# Mutating a nanobody against HigA

The target is the bacterial killer suppression protein HigA. Its site is mostly helical, with contributions from strand and loop residues, and mixes hydrophobic side chains with serines, histidines and arginines.

Target sequence: MAVELTFKTKKLEKCASNFRRCQREMGLVRAQRFHRRLSDLFHASSLDDLQHLPGHFHELVGTRKGQWSCDLDQPYRLIFEPIDSAGRPIIVVVEIVDYH

Starting nanobody (VHH): QVQLQESGGGLVQAGDSLRLSCAASGRTFDVFHMGWFRQAPGKEREFVAGINVIVATTHYADFVKGRFTISRDNVKNTVYLQMNSLKPEDTAVYYCAASLSPDDYWEPEDFDYWGQGTQVTVSS

Here is the predicted structure of the unmutated complex.
């Protein structure tokens, strides 16, 4: 069953909806990676399945418990979190962060 | 590696509605866009409507003017074209197409896979 993607900010939503806008906002390489990751999330059968894909998908710990990370272009990461919504698989795309 | 199968075409009268369906199979996880094009005899294939299958953002040709609506059903890997207020000039073979690029270009050369087409004929 396909995952519903939602976006924490309008900036992320606009980038997801318009590739050329995304490219202007974050550059070609990051935009391509961002869209690839959105497709990976959309098609995932489970969060465990993501571990077998390129991009170092993993659940975060500590203060970010419940959130997940995957790679964009170095050093950028995409942060997302699954939401338990009574049988509707929803992932919130939270932010892109610069991890040094 | 993606196969597309259209259905739902037919002969109708002006003002009627039809719903076209396009079922995608094969390696569908690489598809970013699906769309509908049409071709009348002696004319070039033209864009009708498209959808980003990941986030459901839609795009329409100017001649559609709100008469047609594209949508998706991701459980079945299917997109639909709901065509309302049909006119004789909508008569054409309607083709489903799929693109492996996230970029929003809606020209025939930007699409990688095509269905066989389904005839829509609108009589006056």
């Amino acid at each position: 069953m396909a995952v519903e993607l939602t976006f924490k900010t309008k900036k992320l939503e606009k980038c997801a909806s318009n590739f050329r806008r995304c490219q202007r906002e974050m550059g070609l390489v990051r935009a391509q990676r961002f869209h690839r990751r959105l497709s990976d999330l959309f098609h995932a059968s489970s969060l465990d399945d993501l571990q077998h894909l390129p991009g170092h998908f993993h659940e975060l710990v500590g203060t970010r418990k419940g959130q997940w990370s995957c790679d964009l272009d170095q050093p950028y990461r995409l942060i997302f979190e699954p939401i338990d919504s009574a049988g509707r698989p929803i992932i919130v795309v939270v932010e892109i962060v610069d991890y040094h | 590696q993606v196969q597309l199968q259209e259905s739902g075409g037919g002969l109708v009268q002006a003002g009627d509605s039809l719903r076209l369906s396009c079922a995608a199979s094969g390696r569908t996880f690489d598809v970013f866009h699906m769309g509908w094009f049409r071709q009348a005899p002696g004319k070039e294939r033209e864009f009708v409507a498209g959808i980003n299958v990941i986030v459901a953002t839609t795009h329409y040709a100017d001649f559609v003017k709100g008469r047609f609506t594209i949508s998706r059903d991701n459980v079945k890997n299917t997109v639909y074209l709901q065509m309302n207020s049909l006119k004789p000039e909508d008569t054409a073979v309607y083709y489903c197409a799929a693109s492996l690029s996230p970029d929003d270009y809606w020209e025939p050369e930007d699409f990688d896979y095509w269905g066989q087409g389904t005839q829509v004929t609108v009589s006056s």

All structures and outcomes here are model predictions, not experimental measurements. Residues are numbered sequentially along each chain, not by an antibody scheme. Every mutation is in the binder, and each design is built on and compared with the reference, the best design so far, beginning with the starting nanobody.

## Ile54Thr + Asp103Gly

Ile54 in CDR2 rests against target Leu38, Ser39 and Phe42, while Asp103 in CDR3 touches target Phe19 and forms a salt bridge with Arg20. The design is far inferior by the score, and the model cannot place it reliably. Threonine makes a hydrophobic contact more polar and glycine removes a charge pair, so either could be responsible.

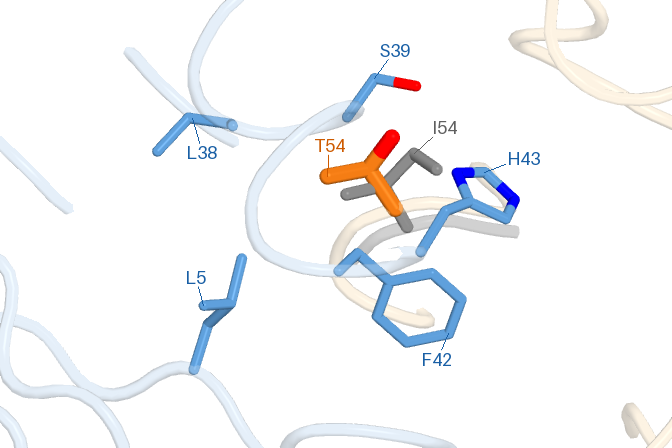
Ile54Thr near target Leu38, Ser39 and Phe42, with the old side chain in gray, the new one in orange and target residues in blue. Each close-up shows one of several predicted models, with close polar atoms joined by dashes; the text counts only contacts that most of the models share.

## Val53Glu

Val53 in CDR2 only grazes target Phe42. With glutamate here, the nanobody is much less likely to bind, by the model, and has no dependable pose. A charge may be costly beside a hydrophobic patch, or it may disturb the loop.

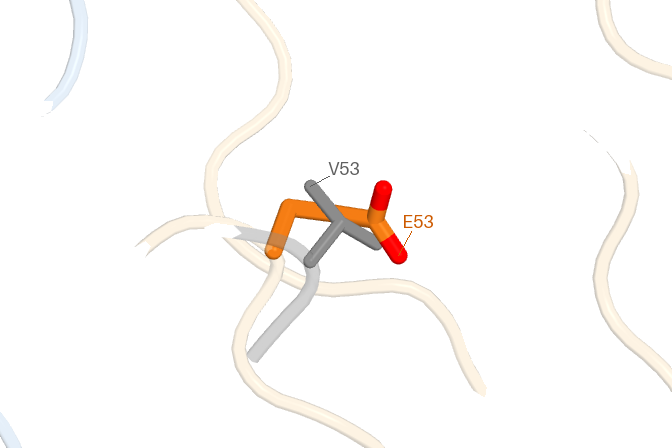
Val53Glu laid onto the reference pose, with no target residue close enough to draw.

## Phe29Glu + Asp30Gln + Ile54Leu

In CDR1, Phe29 touches target His43 and makes backbone hydrogen bonds to target Arg36 and Ser39, while Asp30 pairs with that arginine. Ile54 meets target Leu38, Ser39 and Phe42. The combination is predicted to be harmful. Its placement is uncertain, and the effects of shifting a charge in CDR1 and changing the branching at 54 cannot be separated.

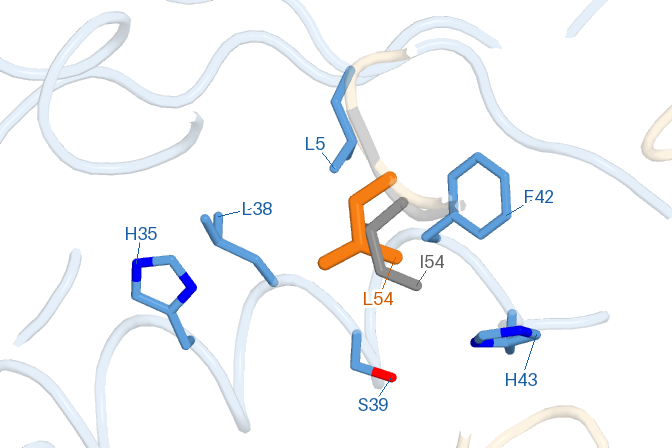
Ile54Leu among target Leu38, Ser39 and Phe42.

## Phe29Ser

Phe29 now changes alone, giving up its aromatic ring beside target His43. The design is superior by the score and becomes the reference. Ser29 still touches His43 and keeps the backbone hydrogen bond to target Ser39. Target Arg36 loses both its hydrogen bond to this position and its salt bridge with binder Asp30. The ring and these links appear dispensable, though the contacts do not explain the gain.

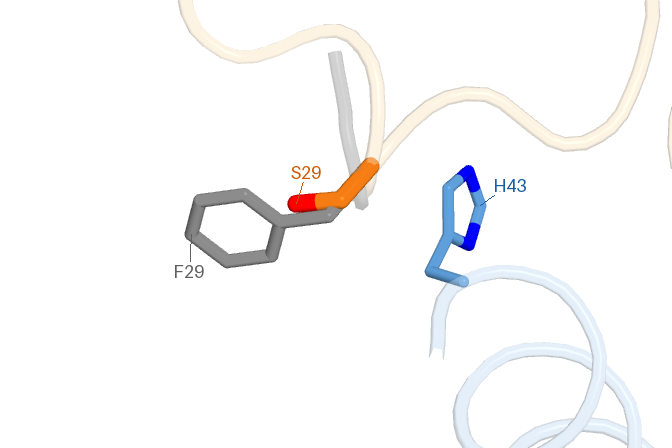
Phe29Ser beside target His43.

## Phe32Tyr + Asn52Glu

Phe32 in CDR1 lies against target His35 and Ser39, and Asn52 in CDR2 brushes target Ala16. The design is expected to be a much weaker binder, and no reliable complex emerges. The added hydroxyl may not fit against the helix, or the glutamate may lack a partner for its charge.

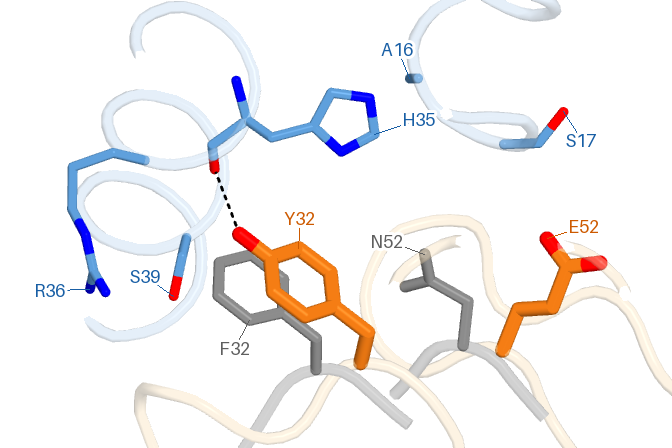
Phe32Tyr + Asn52Glu with target Ala16, Ser17, His35, Arg36 and Ser39.

## Ile54Val + Tyr105Gln

Ile54 sits on target Leu38, Ser39 and Phe42, and Tyr105 in CDR3 leans on target Arg20. Together the mutations are predicted to be harmless but bring no gain, so the reference stays. Val54 keeps the same partners, while Gln105 hardly reaches Arg20. Valine probably serves because, like isoleucine, it is hydrophobic and branched at the beta carbon.

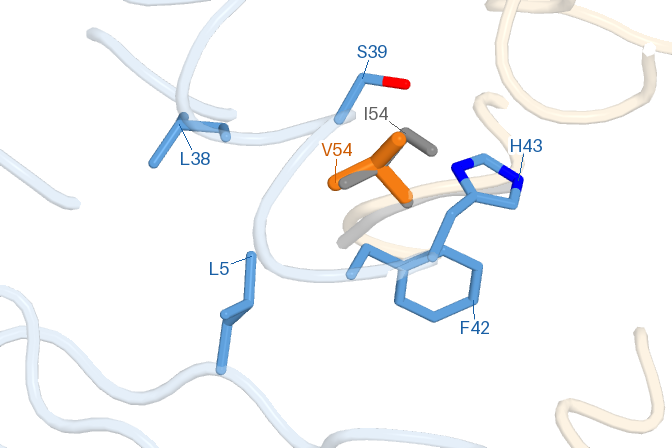
Ile54Val with target Leu38, Ser39 and Phe42.

## Thr57Ile

Thr57 in CDR2 contacts target Ser17. Isoleucine makes the design far inferior by the score, with no trustworthy pose. Threonine hydrogen-bonds to Ser17 in the starting complex, though not in the current reference, so this spot plausibly suits a small polar side chain better than a larger hydrophobic one.

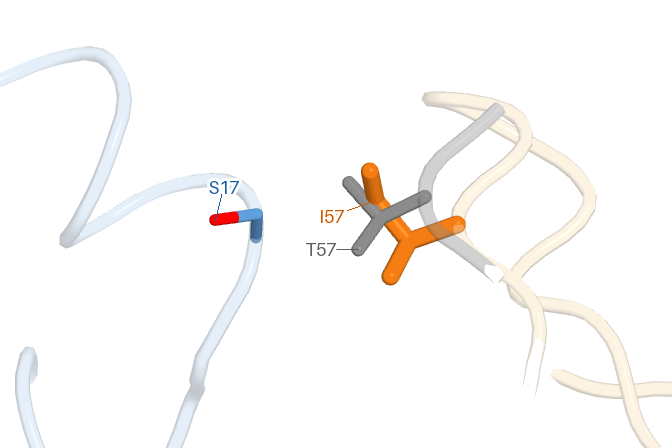
Thr57Ile beside target Ser17.

## Asp104Asn + Tyr105Ser

In the reference, both CDR3 residues engage target Arg20, Asp104 through a salt bridge and Tyr105 through packing. The double mutant is more likely to bind, by the model, and becomes the reference, retaining Phe29Ser. Neither new residue holds a lasting target contact, but binder Asp103 now lies against Arg20 as well as pairing with its charge. Removing two competing neighbors may let the arginine settle onto Asp103.

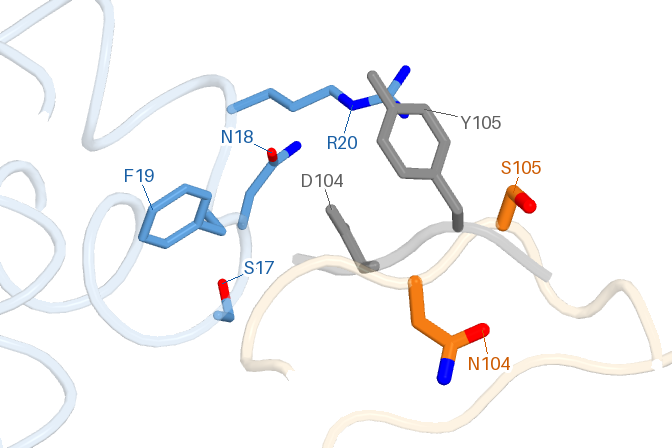
Asp104Asn + Tyr105Ser near target Phe19 and Arg20.

## Phe32Tyr + Val53Lys

Phe32 now touches target His35, Arg36 and Ser39, and Val53 is at the fringe of target Phe42. The pair is predicted to be very harmful, leaving the binding mode unresolved. Both designs with Tyr32 fare poorly, as do both with a charge at 53, so either mutation could account for the loss.

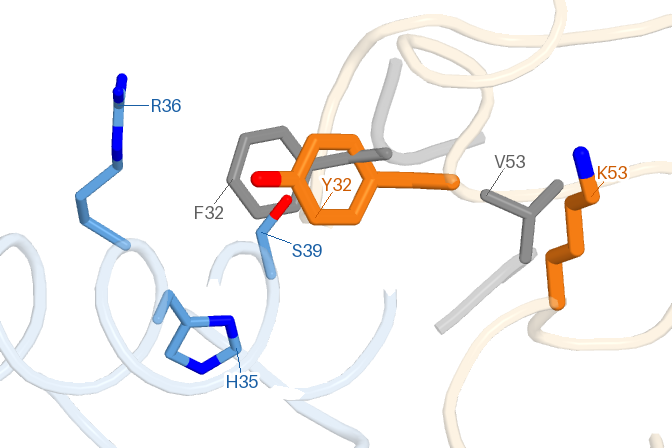
Phe32Tyr + Val53Lys with target His35, Arg36 and Ser39.

## Pro102Ile + Asp103Lys

Pro102 in CDR3 nestles against target Phe19 and His35, while Asp103 contacts target Phe19 and pairs with Arg20. The model expects a far weaker binder and finds no convincing placement. Lysine would put a positive charge near the arginine, and losing proline may loosen the loop.

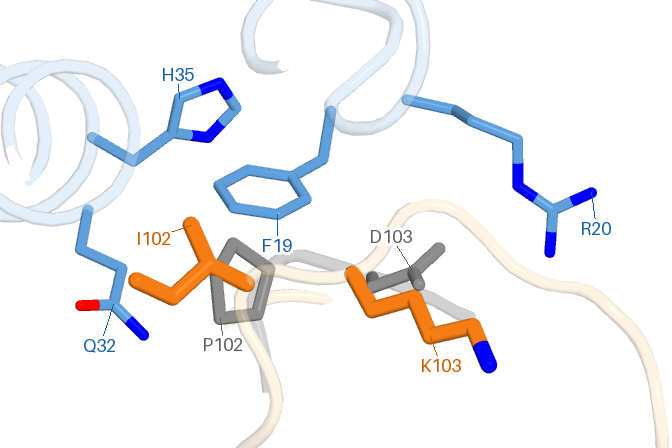
Pro102Ile + Asp103Lys with target Phe19, Arg20, Gln32 and His35.

## Phe32Ser + Val55Tyr

Phe32 covers target His35, Arg36 and Ser39, and Val55 in CDR2 fits against target Phe7, Ala16 and Ser17. By the score, this design is far inferior. Its contacts cannot be read reliably, but serine probably gives up packing on the helix, and tyrosine may be too large for the valine's space.

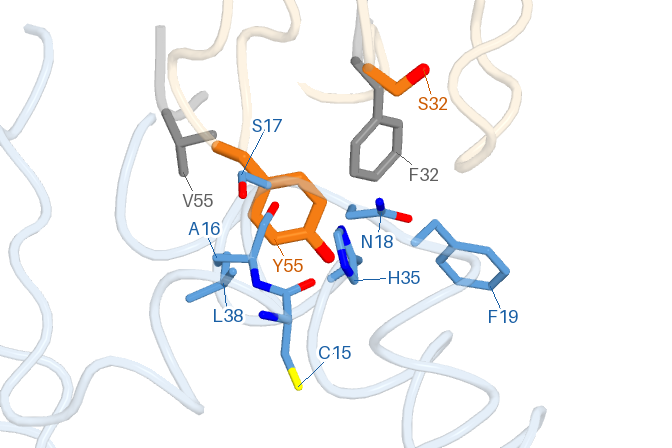
Phe32Ser + Val55Tyr laid onto the reference pose, near target Ala16, Ser17, Phe19 and His35.

## Asn52His

Asn52 makes only glancing contact with target Ala16. Histidine here is predicted to be very harmful. Yet His52 hydrogen-bonds to the backbone of Ala16 and touches target Ser17, and binder Val53 closes onto target Phe42. These added contacts do not explain the loss, and they show that a fuller interface need not be a better one.

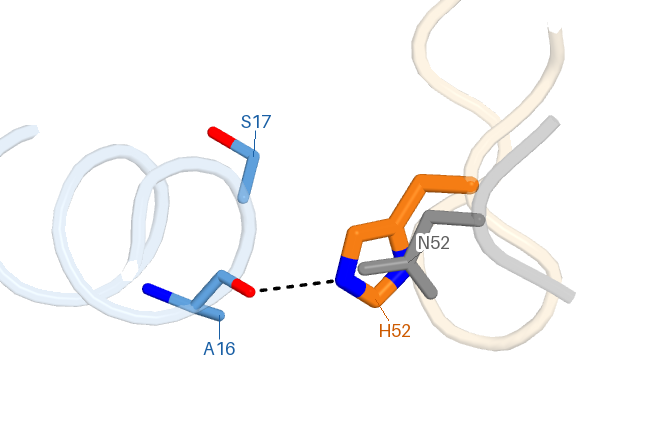
Asn52His beside target Ala16 and Ser17.

## Ile54Phe + Thr57Gly

Ile54 contacts target Leu38, Ser39 and Phe42, and Thr57 meets target Ser17. The model rates this design much less likely to bind and gives it no firm pose. The phenyl ring may crowd the helix, while glycine removes a contacting side chain and may make CDR2 too flexible.

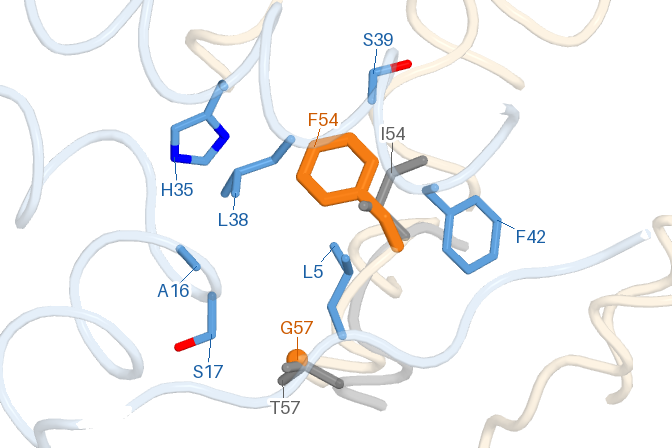
Ile54Phe + Thr57Gly with target Ser17, Leu38, Ser39 and Phe42.

## Asn52Ser

Asn52, just within reach of target Ala16, changes to a smaller polar residue. The design is inferior by the score. Ser52 has no persistent target contact, and target Phe42 gains binder Val53 as a partner but loses framework Arg72. Since both a larger and a smaller replacement do worse and both alter the Val53 contact, asparagine may help set the shape of CDR2.

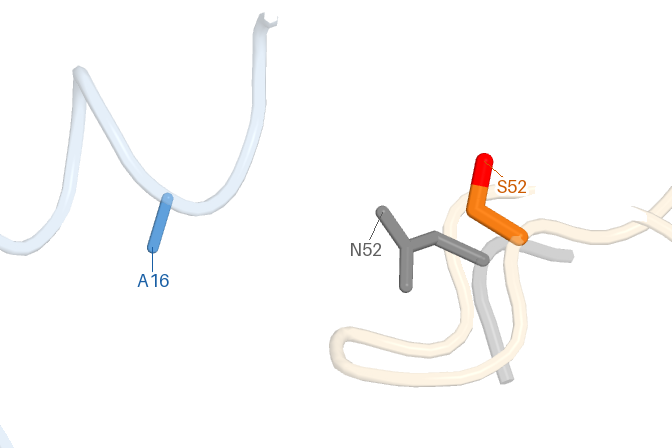
Asn52Ser near target Ala16.

## Asp103Trp

Asp103 lies against target Phe19 and Arg20 and forms a salt bridge with the latter. With tryptophan, the nanobody is expected to bind much more weakly, and its position is uncertain. This mutation isolates position 103 and, in line with the glycine and lysine designs, suggests that the negative charge matters, although bulk may also contribute.

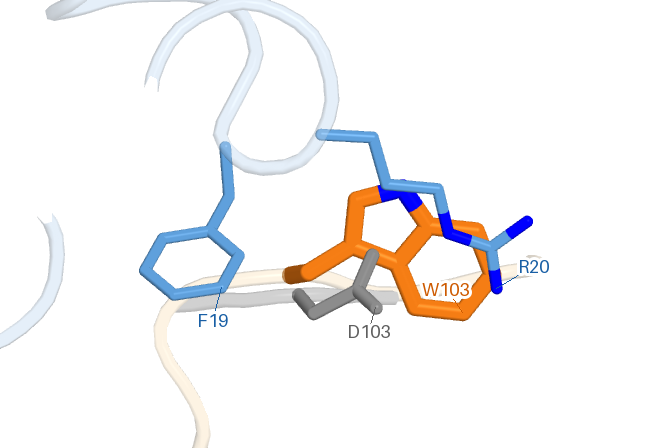
Asp103Trp laid onto the reference pose, beside target Phe19 and Arg20.

## Ile54Asn + Val55Tyr

Ile54 faces target Leu38, Ser39 and Phe42, and Val55 faces target Phe7, Ala16 and Ser17. Changing both is predicted to be very harmful, and the model settles on no clear complex. The design repeats two features of earlier losses, polarity at 54 and bulk at 55, without isolating either.

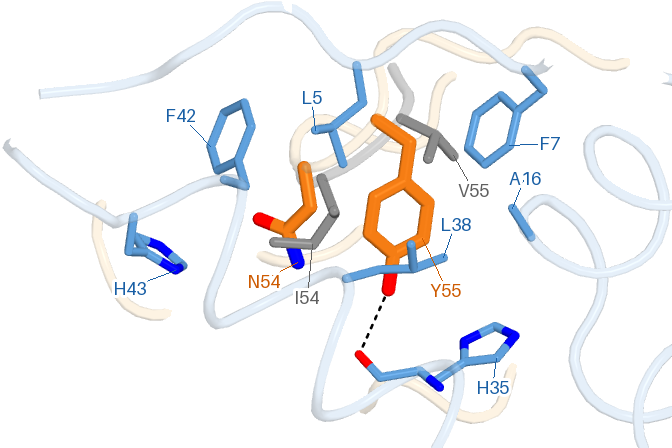
Ile54Asn + Val55Tyr with target Phe7, Ala16, Leu38 and Phe42.

## Thr28Pro

Thr28 in CDR1 skims target His43. The proline design is about level with the reference by the score and is not carried forward. Pro28 has the same marginal contact, which suggests that this edge position can spare its hydroxyl and accept a stiffer backbone.

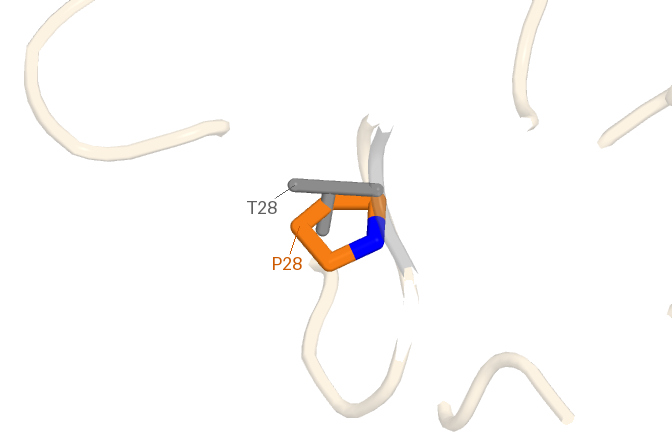
Thr28Pro, with no target residue near enough to draw.

## Phe32Leu + Ile54Phe + Thr57Gly

Phe32 touches target His35, Arg36 and Ser39, Ile54 touches target Leu38, Ser39 and Phe42, and Thr57 touches target Ser17. The triple mutant is far less likely to bind, by the model, and lacks a credible pose. Ile54Phe + Thr57Gly already shows a large loss, so this says little about leucine at 32.

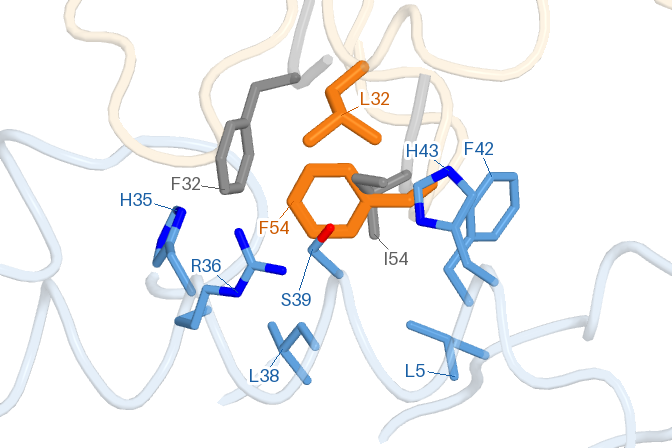
Phe32Leu + Ile54Phe with target His35, Arg36, Leu38, Ser39 and Phe42.

## Ser99Ala + Leu100Val + Glu109Ala

Ser99, Leu100 and Glu109 lie in CDR3, and none is in consistent contact with the target. The mutations are predicted to be helpful, and the design becomes the reference. The new residues also stay off the target, so contacts do not explain the gain. An effect on loop shape or overall charge is possible, but no single mutation can take the credit.

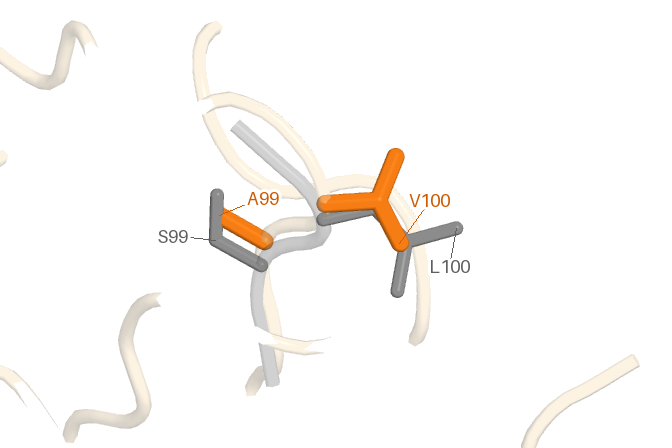
Ser99Ala + Leu100Val, with no target residue within drawing range.

## The final design and what HigA wants

The best design is Phe29Ser + Ser99Ala + Leu100Val + Asp104Asn + Tyr105Ser + Glu109Ala. It is far superior to the start by the score, and its interface is predicted with confidence.

Final sequence: QVQLQESGGGLVQAGDSLRLSCAASGRTSDVFHMGWFRQAPGKEREFVAGINVIVATTHYADFVKGRFTISRDNVKNTVYLQMNSLKPEDTAVYYCAAAVSPDNSWEPADFDYWGQGTQVTVSS

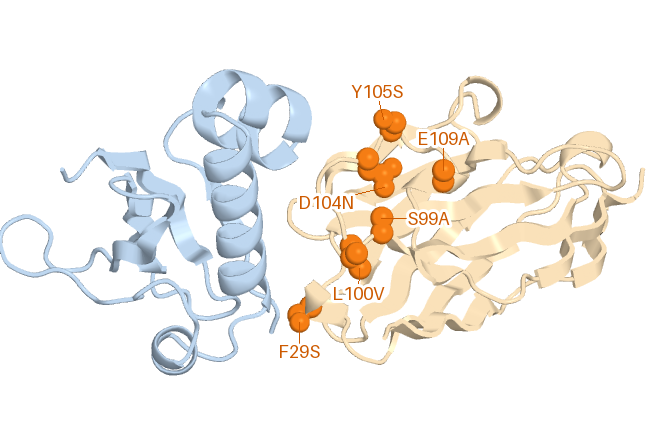
The whole final complex, with the target in pale blue, the binder in pale orange and the side chains that differ from the start as orange spheres.

The predictions favor compact hydrophobic side chains in CDR2: isoleucine or valine at 54 against target Leu38, Ser39 and Phe42, and valine at 55 against target Phe7, Ala16 and Ser17. Designs with polar or aromatic residues at 54, or tyrosine at 55, fare poorly, though always alongside other mutations. Single mutations support keeping Asn52, an uncharged Val53, and Thr57 beside target Ser17. Framework Arg72 and Asn74, both untested, also contact target Phe42.

In CDR3, the predictions favor Asp103 paired with target Arg20 and Pro102 against target Phe19 and His35, with small neutral residues at 104 and 105. In CDR1, serine is preferred to phenylalanine at 29, where the backbone bonds to target Ser39. Phe32 seems best kept against target His35 and Ser39, although it is never changed alone.

By the model, the changes to avoid are losing the acid at 103, adding charge or bulk to CDR2, and assuming that a lightly contacting residue such as Asn52 is free to vary. The predicted gains come from trimming or neutralizing side chains around the central contacts while leaving those contacts intact.